# Mutating a minibinder against a Halomonas DUF2622 protein

The starting design is a 65-residue helical minibinder that lies against a DUF2622 domain-containing protein from Halomonas, mainly through its second helix. All structures and binding effects here are computed, and would need experiments to confirm them.

Target sequence: MDKFIIRVVLHSADSENYERLHELMAAKRYSRQIEDVSGQIYQLPDAEYYAEKTLSAESVREEVRKLADSVVPGSFVLVTKADDISWYLQPI

Starting design: SLEELEEFLDYNEEELSRLFRRLEEIGESGGDKEEIKREKKEVWKMIVEVVKAASEVEDEIEALQ

Computed backbone of the complex, before any changes:
């Protein structure tokens, strides 16, 4: 089980497009939130996601690219397999 | 069984294609803007549910392997 941070930039997208992306991503267990060791939940920046997968970064990238493409063609995806993650974000 | 789960994914993929096609058709209809928005929202909810169901089945397949 590896930890991933994913960033998606939808091509020429409006807020409705990003809402659709968030729904599809959530359905595939890509979260808009991240949890610290105490259980506190934080909101990730817009169009960034956290996931734990037993996939390679390449496989995660292809899965996410297909989801984003189904919303708006020509979108960009960056996947980082994280060894350590640190943040200063809005608690929820 | 694994075969039944894979057949469900095939069916699910066909449904997803149909729903995205329906979404496009609604957008091209040229009708009342509020009705189009409402119809698209209903179809989108179906798309999300199909994706959720597929994700659950994919987990079951992975657990069998």

On binder helix 2, Trp44 rests against target Arg20 and Leu24, and Val51 against target Leu24, Ala27 and Lys28. Further along, Glu58 and Asp59 form salt bridges with target Lys28 and Arg29, respectively. Helix 1 contributes Phe20, which meets target Ser70.

Each trial mutates the parent, the best design so far. Residues belong to the binder unless labelled as the target's.

## Trial 1: p.Val48Trp

Val48, on helix 2, grazes target Glu23 and Ala27. Carrying p.Val48Trp, the design is probably a far weaker binder than the parent. No reliable bound arrangement emerges, perhaps because the bulky indole cannot fit between the helices.

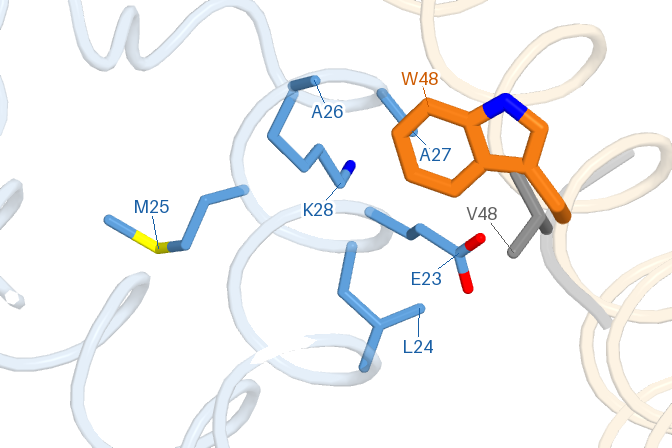
The p.Val48Trp variant laid onto the parent's pose, with the old side chain gray, the new one orange and target residues Glu23 to Lys28 blue. In every panel, a dashed line is a polar contact in that particular model; only those that persist from model to model count as bonds in the text.

## Trial 2: p.Phe20His, p.Trp44Tyr, p.Ser55Met, p.Glu62Lys

Phe20 meets target Ser70, and Trp44 covers target Arg20 and Leu24. Ser55 hydrogen-bonds to target Ala27 and Arg29, and Glu62 to target Thr54. With these mutations, the binder is predicted to attach far less firmly. Its placement is uncertain, and no single change can be blamed.

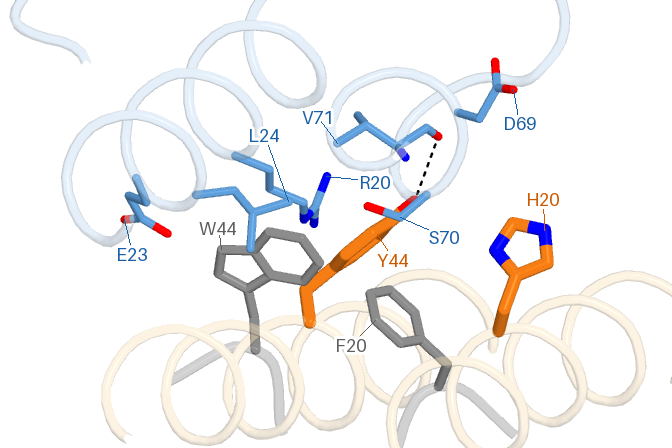
Mutations p.Trp44Tyr and p.Phe20His, with target Arg20, Glu23, Leu24 and Ser70.

## Trial 3: p.Phe20Ile, p.Glu62Tyr

Phe20 touches target Ser70 on a helix, while Glu62 reaches target Thr54 in a loop. Should both mutations be made, recognition is expected to deteriorate. No dependable complex results; losing the Phe20 ring or the Glu62 hydrogen bond could be responsible.

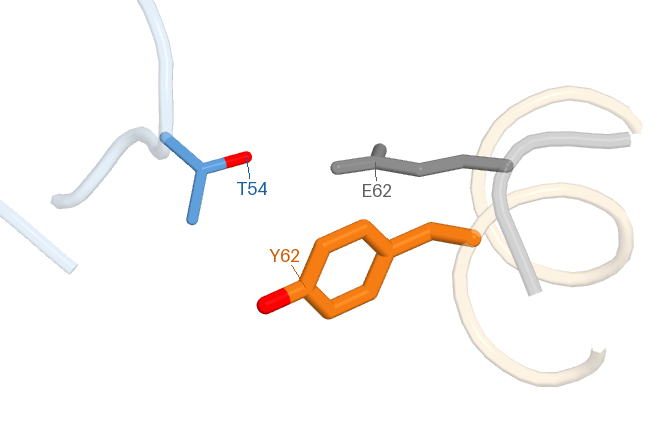
Mutation p.Glu62Tyr, with target Thr54.

## Trial 4: p.Lys52Arg, p.Ala54Glu

On helix 2, Lys52 leans on target Ala27, and Ala54 has no consistent partner. As a result of these mutations, predicted affinity increases, and this variant becomes the parent.

Glu54 forms a salt bridge with target Lys28, while Arg52 only brushes target Ala27. Val48 settles against target Glu23, although Trp44 loses its hydrogen bond to that residue and Val51 leaves target Leu24. The new charge pair plausibly helps, but neither mutation is tested alone.

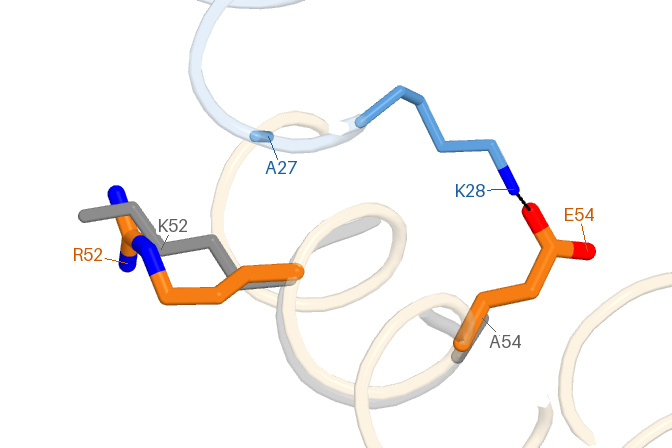
Mutations p.Lys52Arg and p.Ala54Glu, with target Ala27 and Lys28.

## Trial 5: p.Trp44Thr, p.Glu56Tyr

Trp44 now spans target Arg20, Leu24 and Val71, and Glu56 skims target Arg29. Carrying both mutations, the design is probably a much weaker binder than the parent. It cannot be placed reliably, possibly because threonine is too small to cover that patch.

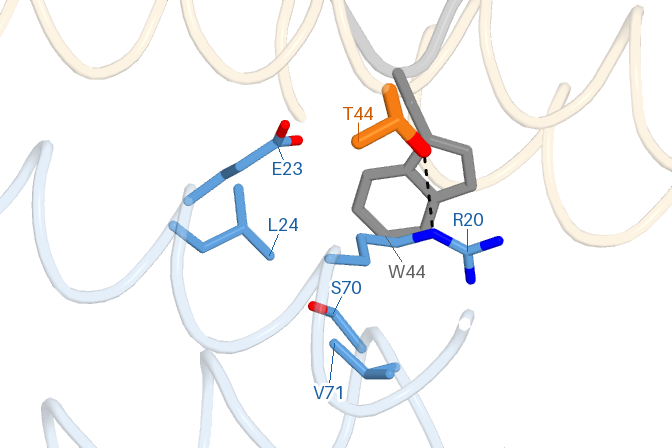
Mutation p.Trp44Thr, with target Arg20, Leu24 and Val71.

## Trial 6: p.Glu58Phe, p.Glu62Lys

Glu58 pairs with target Lys28 but lies near the like-charged target Glu63; Glu62 hydrogen-bonds to target Thr54. With both replaced, the binder is expected to attach much less firmly. Its position is unresolved. Trading two acids for a ring and a base may suit the positive target Lys28 and Arg29 poorly.

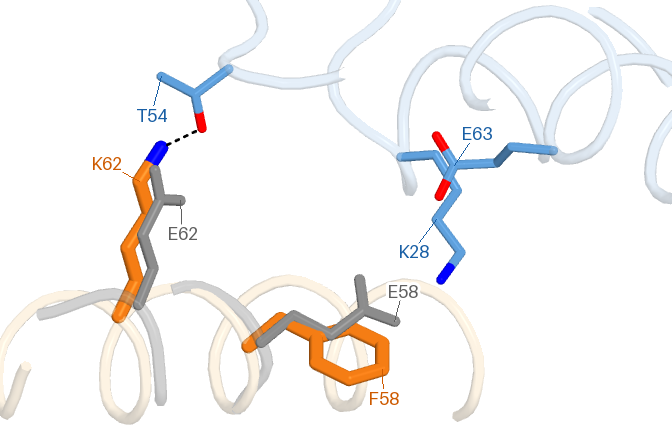
Mutations p.Glu58Phe and p.Glu62Lys, with target Lys28, Thr54 and Glu63.

## Trial 7: p.Lys40Thr

Lys40, on helix 2, makes no lasting target contact. Should p.Lys40Thr be made, modelled recognition continues essentially unaltered, so the parent stays. Thr40 just reaches target Arg20, while Val51 gains contact with target Leu24 and Ser55 with target Lys28. Extra contacts need not mean a better design.

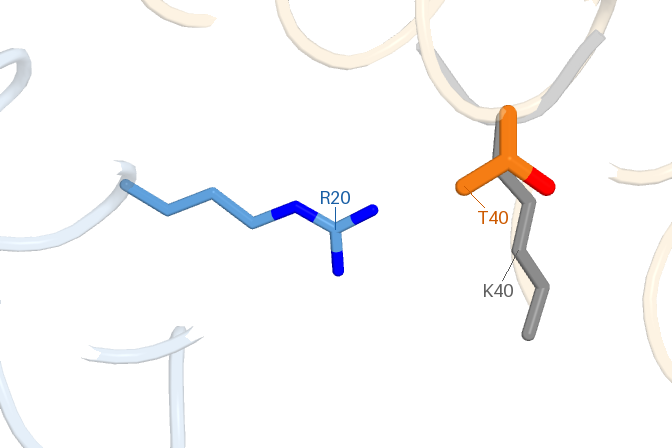
Mutation p.Lys40Thr, with target Arg20.

## Trial 8: p.Lys41Glu

Neighbouring Lys41 also lacks a regular partner. As a result of p.Lys41Glu, computed affinity increases, and the mutation is kept.

Glu41 has no stable contact either. Trp44 regains its hydrogen bond to target Glu23 and Ser55 meets target Lys28, while packing on target Val71 and Glu23 is lost. These shifts do not clearly explain the gain; a more favorable charge near target Arg20 is one possibility.

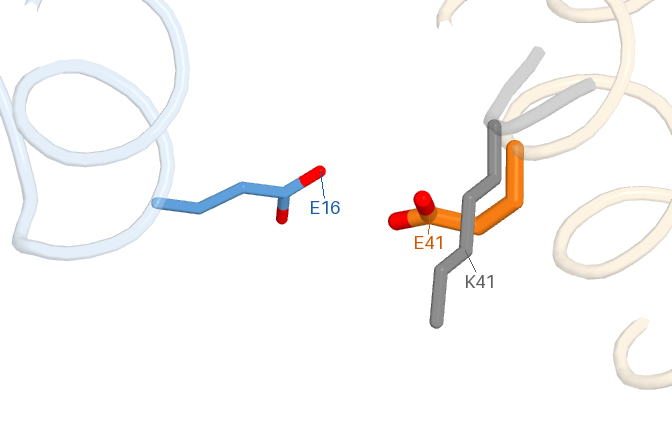
Mutation p.Lys41Glu, with target Glu16.

## Trial 9: p.Phe20Gln, p.Trp44Asp

Phe20 sits against target Ser70, and Trp44 engages target Arg20, Glu23 and Leu24. Carrying these polar replacements, the design probably binds far more weakly than the parent. No trustworthy pose appears. Aromatic packing is presumably lost, and aspartate may repel target Glu23.

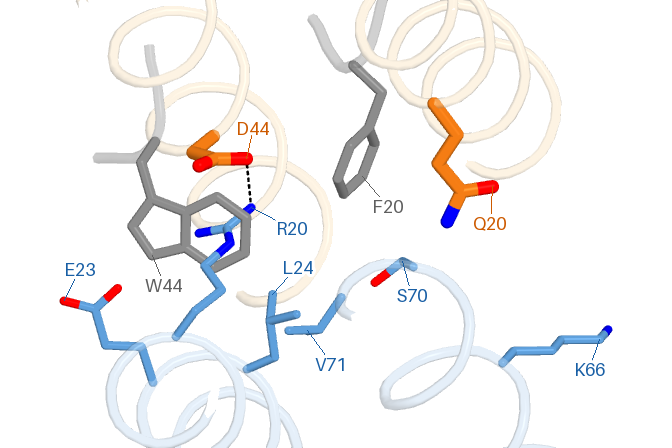
Mutations p.Trp44Asp and p.Phe20Gln, with target Arg20, Glu23, Leu24 and Ser70.

## Trial 10: p.Val48Asp, p.Arg52Tyr, p.Ser55Tyr, p.Glu62Gln

Val48 and Arg52 lightly touch target Ala27, Ser55 hydrogen-bonds to its backbone, and Glu62 to target Thr54. With all four mutations, the binder is predicted to attach far less firmly. The bound geometry is uncertain, though tyrosines might crowd the target helix.

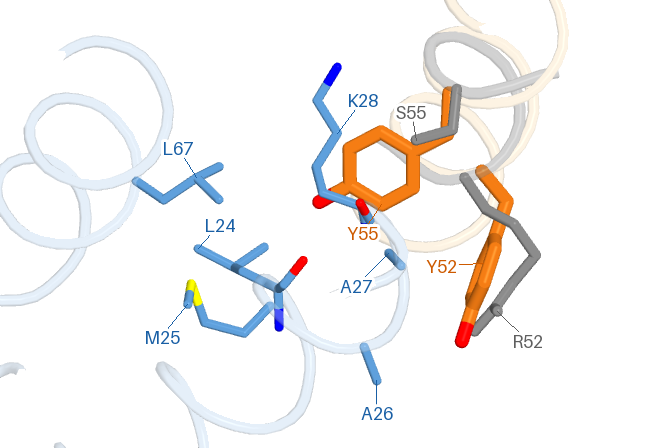
Mutations p.Ser55Tyr and p.Arg52Tyr laid onto the parent's pose, with target Leu24 to Lys28 and Leu67.

## Trial 11: p.Glu24Asp, p.Trp44Thr

Glu24, on helix 1, has no persistent target contact, whereas Trp44 covers target Arg20 and Leu24. Should both be changed, recognition is expected to deteriorate sharply. The binder finds no clear placement. Losing the indole seems a likelier cause than shortening the acid.

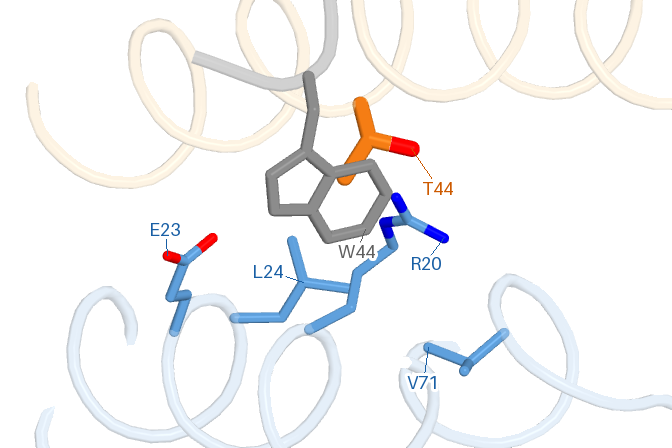
Mutation p.Trp44Thr, with target Arg20, Glu23 and Leu24.

## Trial 12: p.Trp44Tyr, p.Glu58Trp

Trp44 donates a hydrogen bond to target Glu23, and Glu58 pairs with target Lys28. As a result of these mutations, predicted affinity decreases steeply. No convincing complex forms. Tyrosine may imitate the indole poorly, and tryptophan cannot supply a salt bridge.

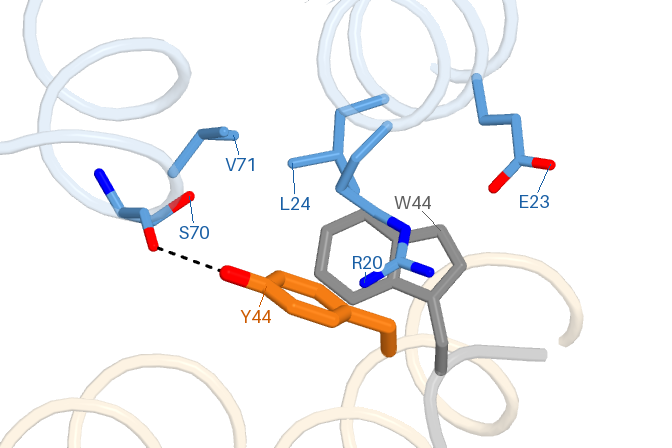
Mutation p.Trp44Tyr, with target Arg20, Glu23 and Leu24.

## Trial 13: p.Glu6Tyr, p.Lys45Arg, p.Ser55Ala, p.Glu56Asp

Glu6 on helix 1 and Lys45 on helix 2 lack steady partners. Ser55 contacts target Ala27 and Lys28, and Glu56 grazes target Arg29. Carrying these mutations, the design is probably a stronger binder than the parent, and replaces it.

Asp56 makes a salt bridge with target Arg29. Ala55 gives up the hydrogen bond to target Ala27 but stays against target Lys28, while Tyr6 and Arg45 make no consistent contact. The shorter acid may position its charge better, though its contribution is not isolated.

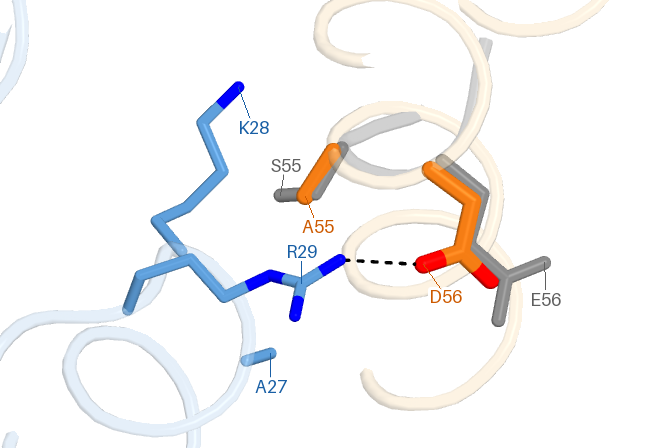
Mutations p.Ser55Ala and p.Glu56Asp, with target Ala27, Lys28 and Arg29.

## Trial 14: p.Phe20Gly, p.Val48Ile, p.Ala55Ser, p.Asp59Asn

Phe20 meets target Ser70, Val48 skims target Glu23, Leu24 and Ala27, Ala55 touches target Lys28, and Asp59 pairs with target Arg29. With these mutations, the binder is expected to attach much less firmly.

Ile48 nestles against target Glu23 and Leu24, and Ser55 still touches target Lys28. However, Gly20 loses its contact and neutral Asn59 loses the salt bridge. These losses, and glycine's tendency to destabilize helices, may outweigh the added packing.

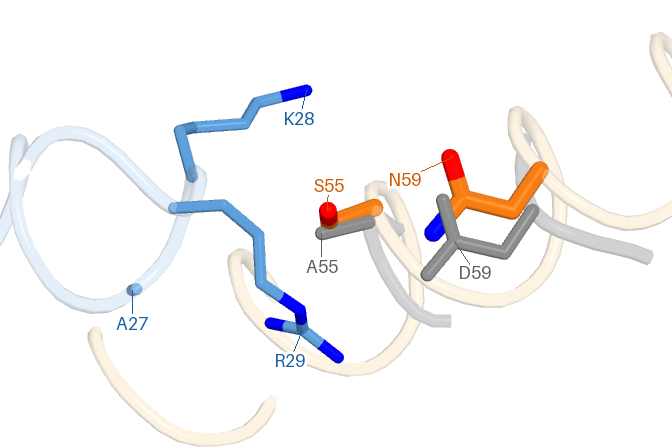
Mutations p.Ala55Ser and p.Asp59Asn, with target Ala27, Lys28 and Arg29.

## Trial 15: p.Val51Glu

Val51 lies mid-interface against target Ala27 and Lys28. Should p.Val51Glu be made, recognition is predicted to deteriorate severely. Glu51 touches target Lys28 without a salt bridge and leaves target Ala27, while Trp44 loses its hydrogen bond. Partly burying an unpaired charge is the likely cost.

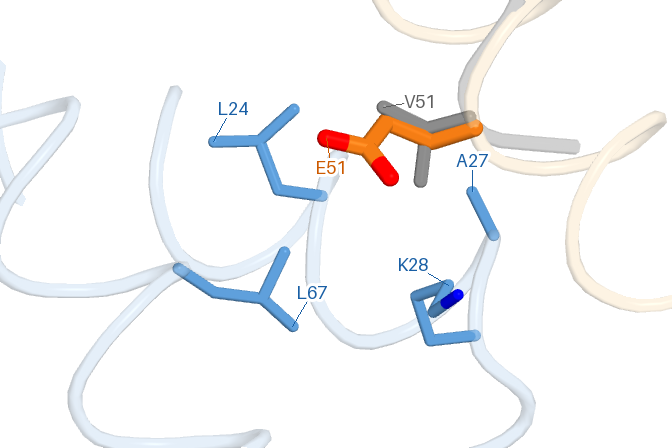
Mutation p.Val51Glu, with target Leu24, Ala27, Lys28 and Leu67.

## Trial 16: p.Glu14Ile, p.Leu23Phe

On helix 1, Glu14 has no stable target contact, and Leu23 brushes target Arg20. As a result of these mutations, computed affinity increases, and both are kept.

Phe23 presses against target Arg20, which now also forms a salt bridge with Glu41. Ile14 remains unengaged. The ring may help hold the arginine in place, although the two mutations are not separated.

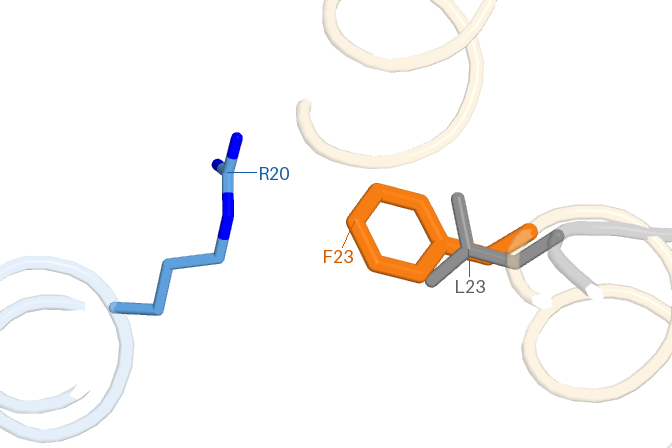
Mutation p.Leu23Phe, with target Arg20.

## The resulting design

The best design combines the mutations of trials 4, 8, 13 and 16, and is predicted to bind far better than the start. Its interface is modelled with confidence and includes a salt bridge from Arg45 to target Glu23.

Final sequence: SLEELYEFLDYNEIELSRLFRRFEEIGESGGDKEEIKREKEEVWRMIVEVVRAEADVEDEIEALQ

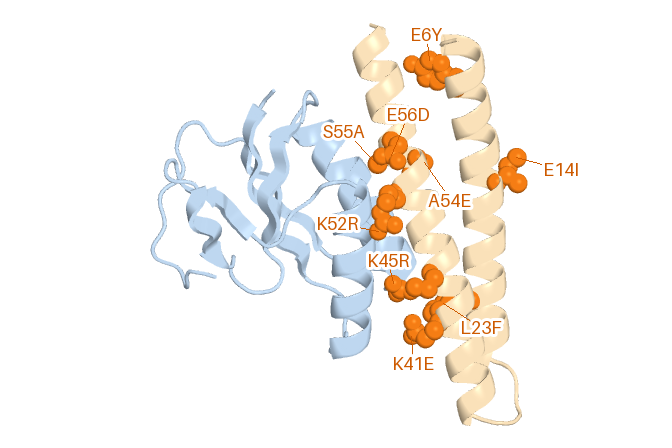
The final complex, with the target pale blue, the binder pale orange and side chains that differ from the start as orange spheres.

## What this target wants

The predictions favor aromatic packing at one end of the interface: Trp44 on target Arg20 and Leu24, Phe23 on target Arg20, and Phe20 on target Ser70. Nearby, Glu41 and Arg45 complement target Arg20 and Glu23, although each also lies near a like charge.

In the middle, they favor compact nonpolar side chains at 48, 51 and 55. Toward the other end they favor acids, with Glu54 and Glu58 facing target Lys28, Asp56 and Asp59 facing target Arg29, and Glu62 hydrogen-bonding to target Thr54.

The clearest things to avoid are a bulky ring at 48 and an acid at 51. Every variant replacing Phe20, Trp44, Glu58, Asp59 or Glu62 is also predicted to bind worse, though always with other mutations present.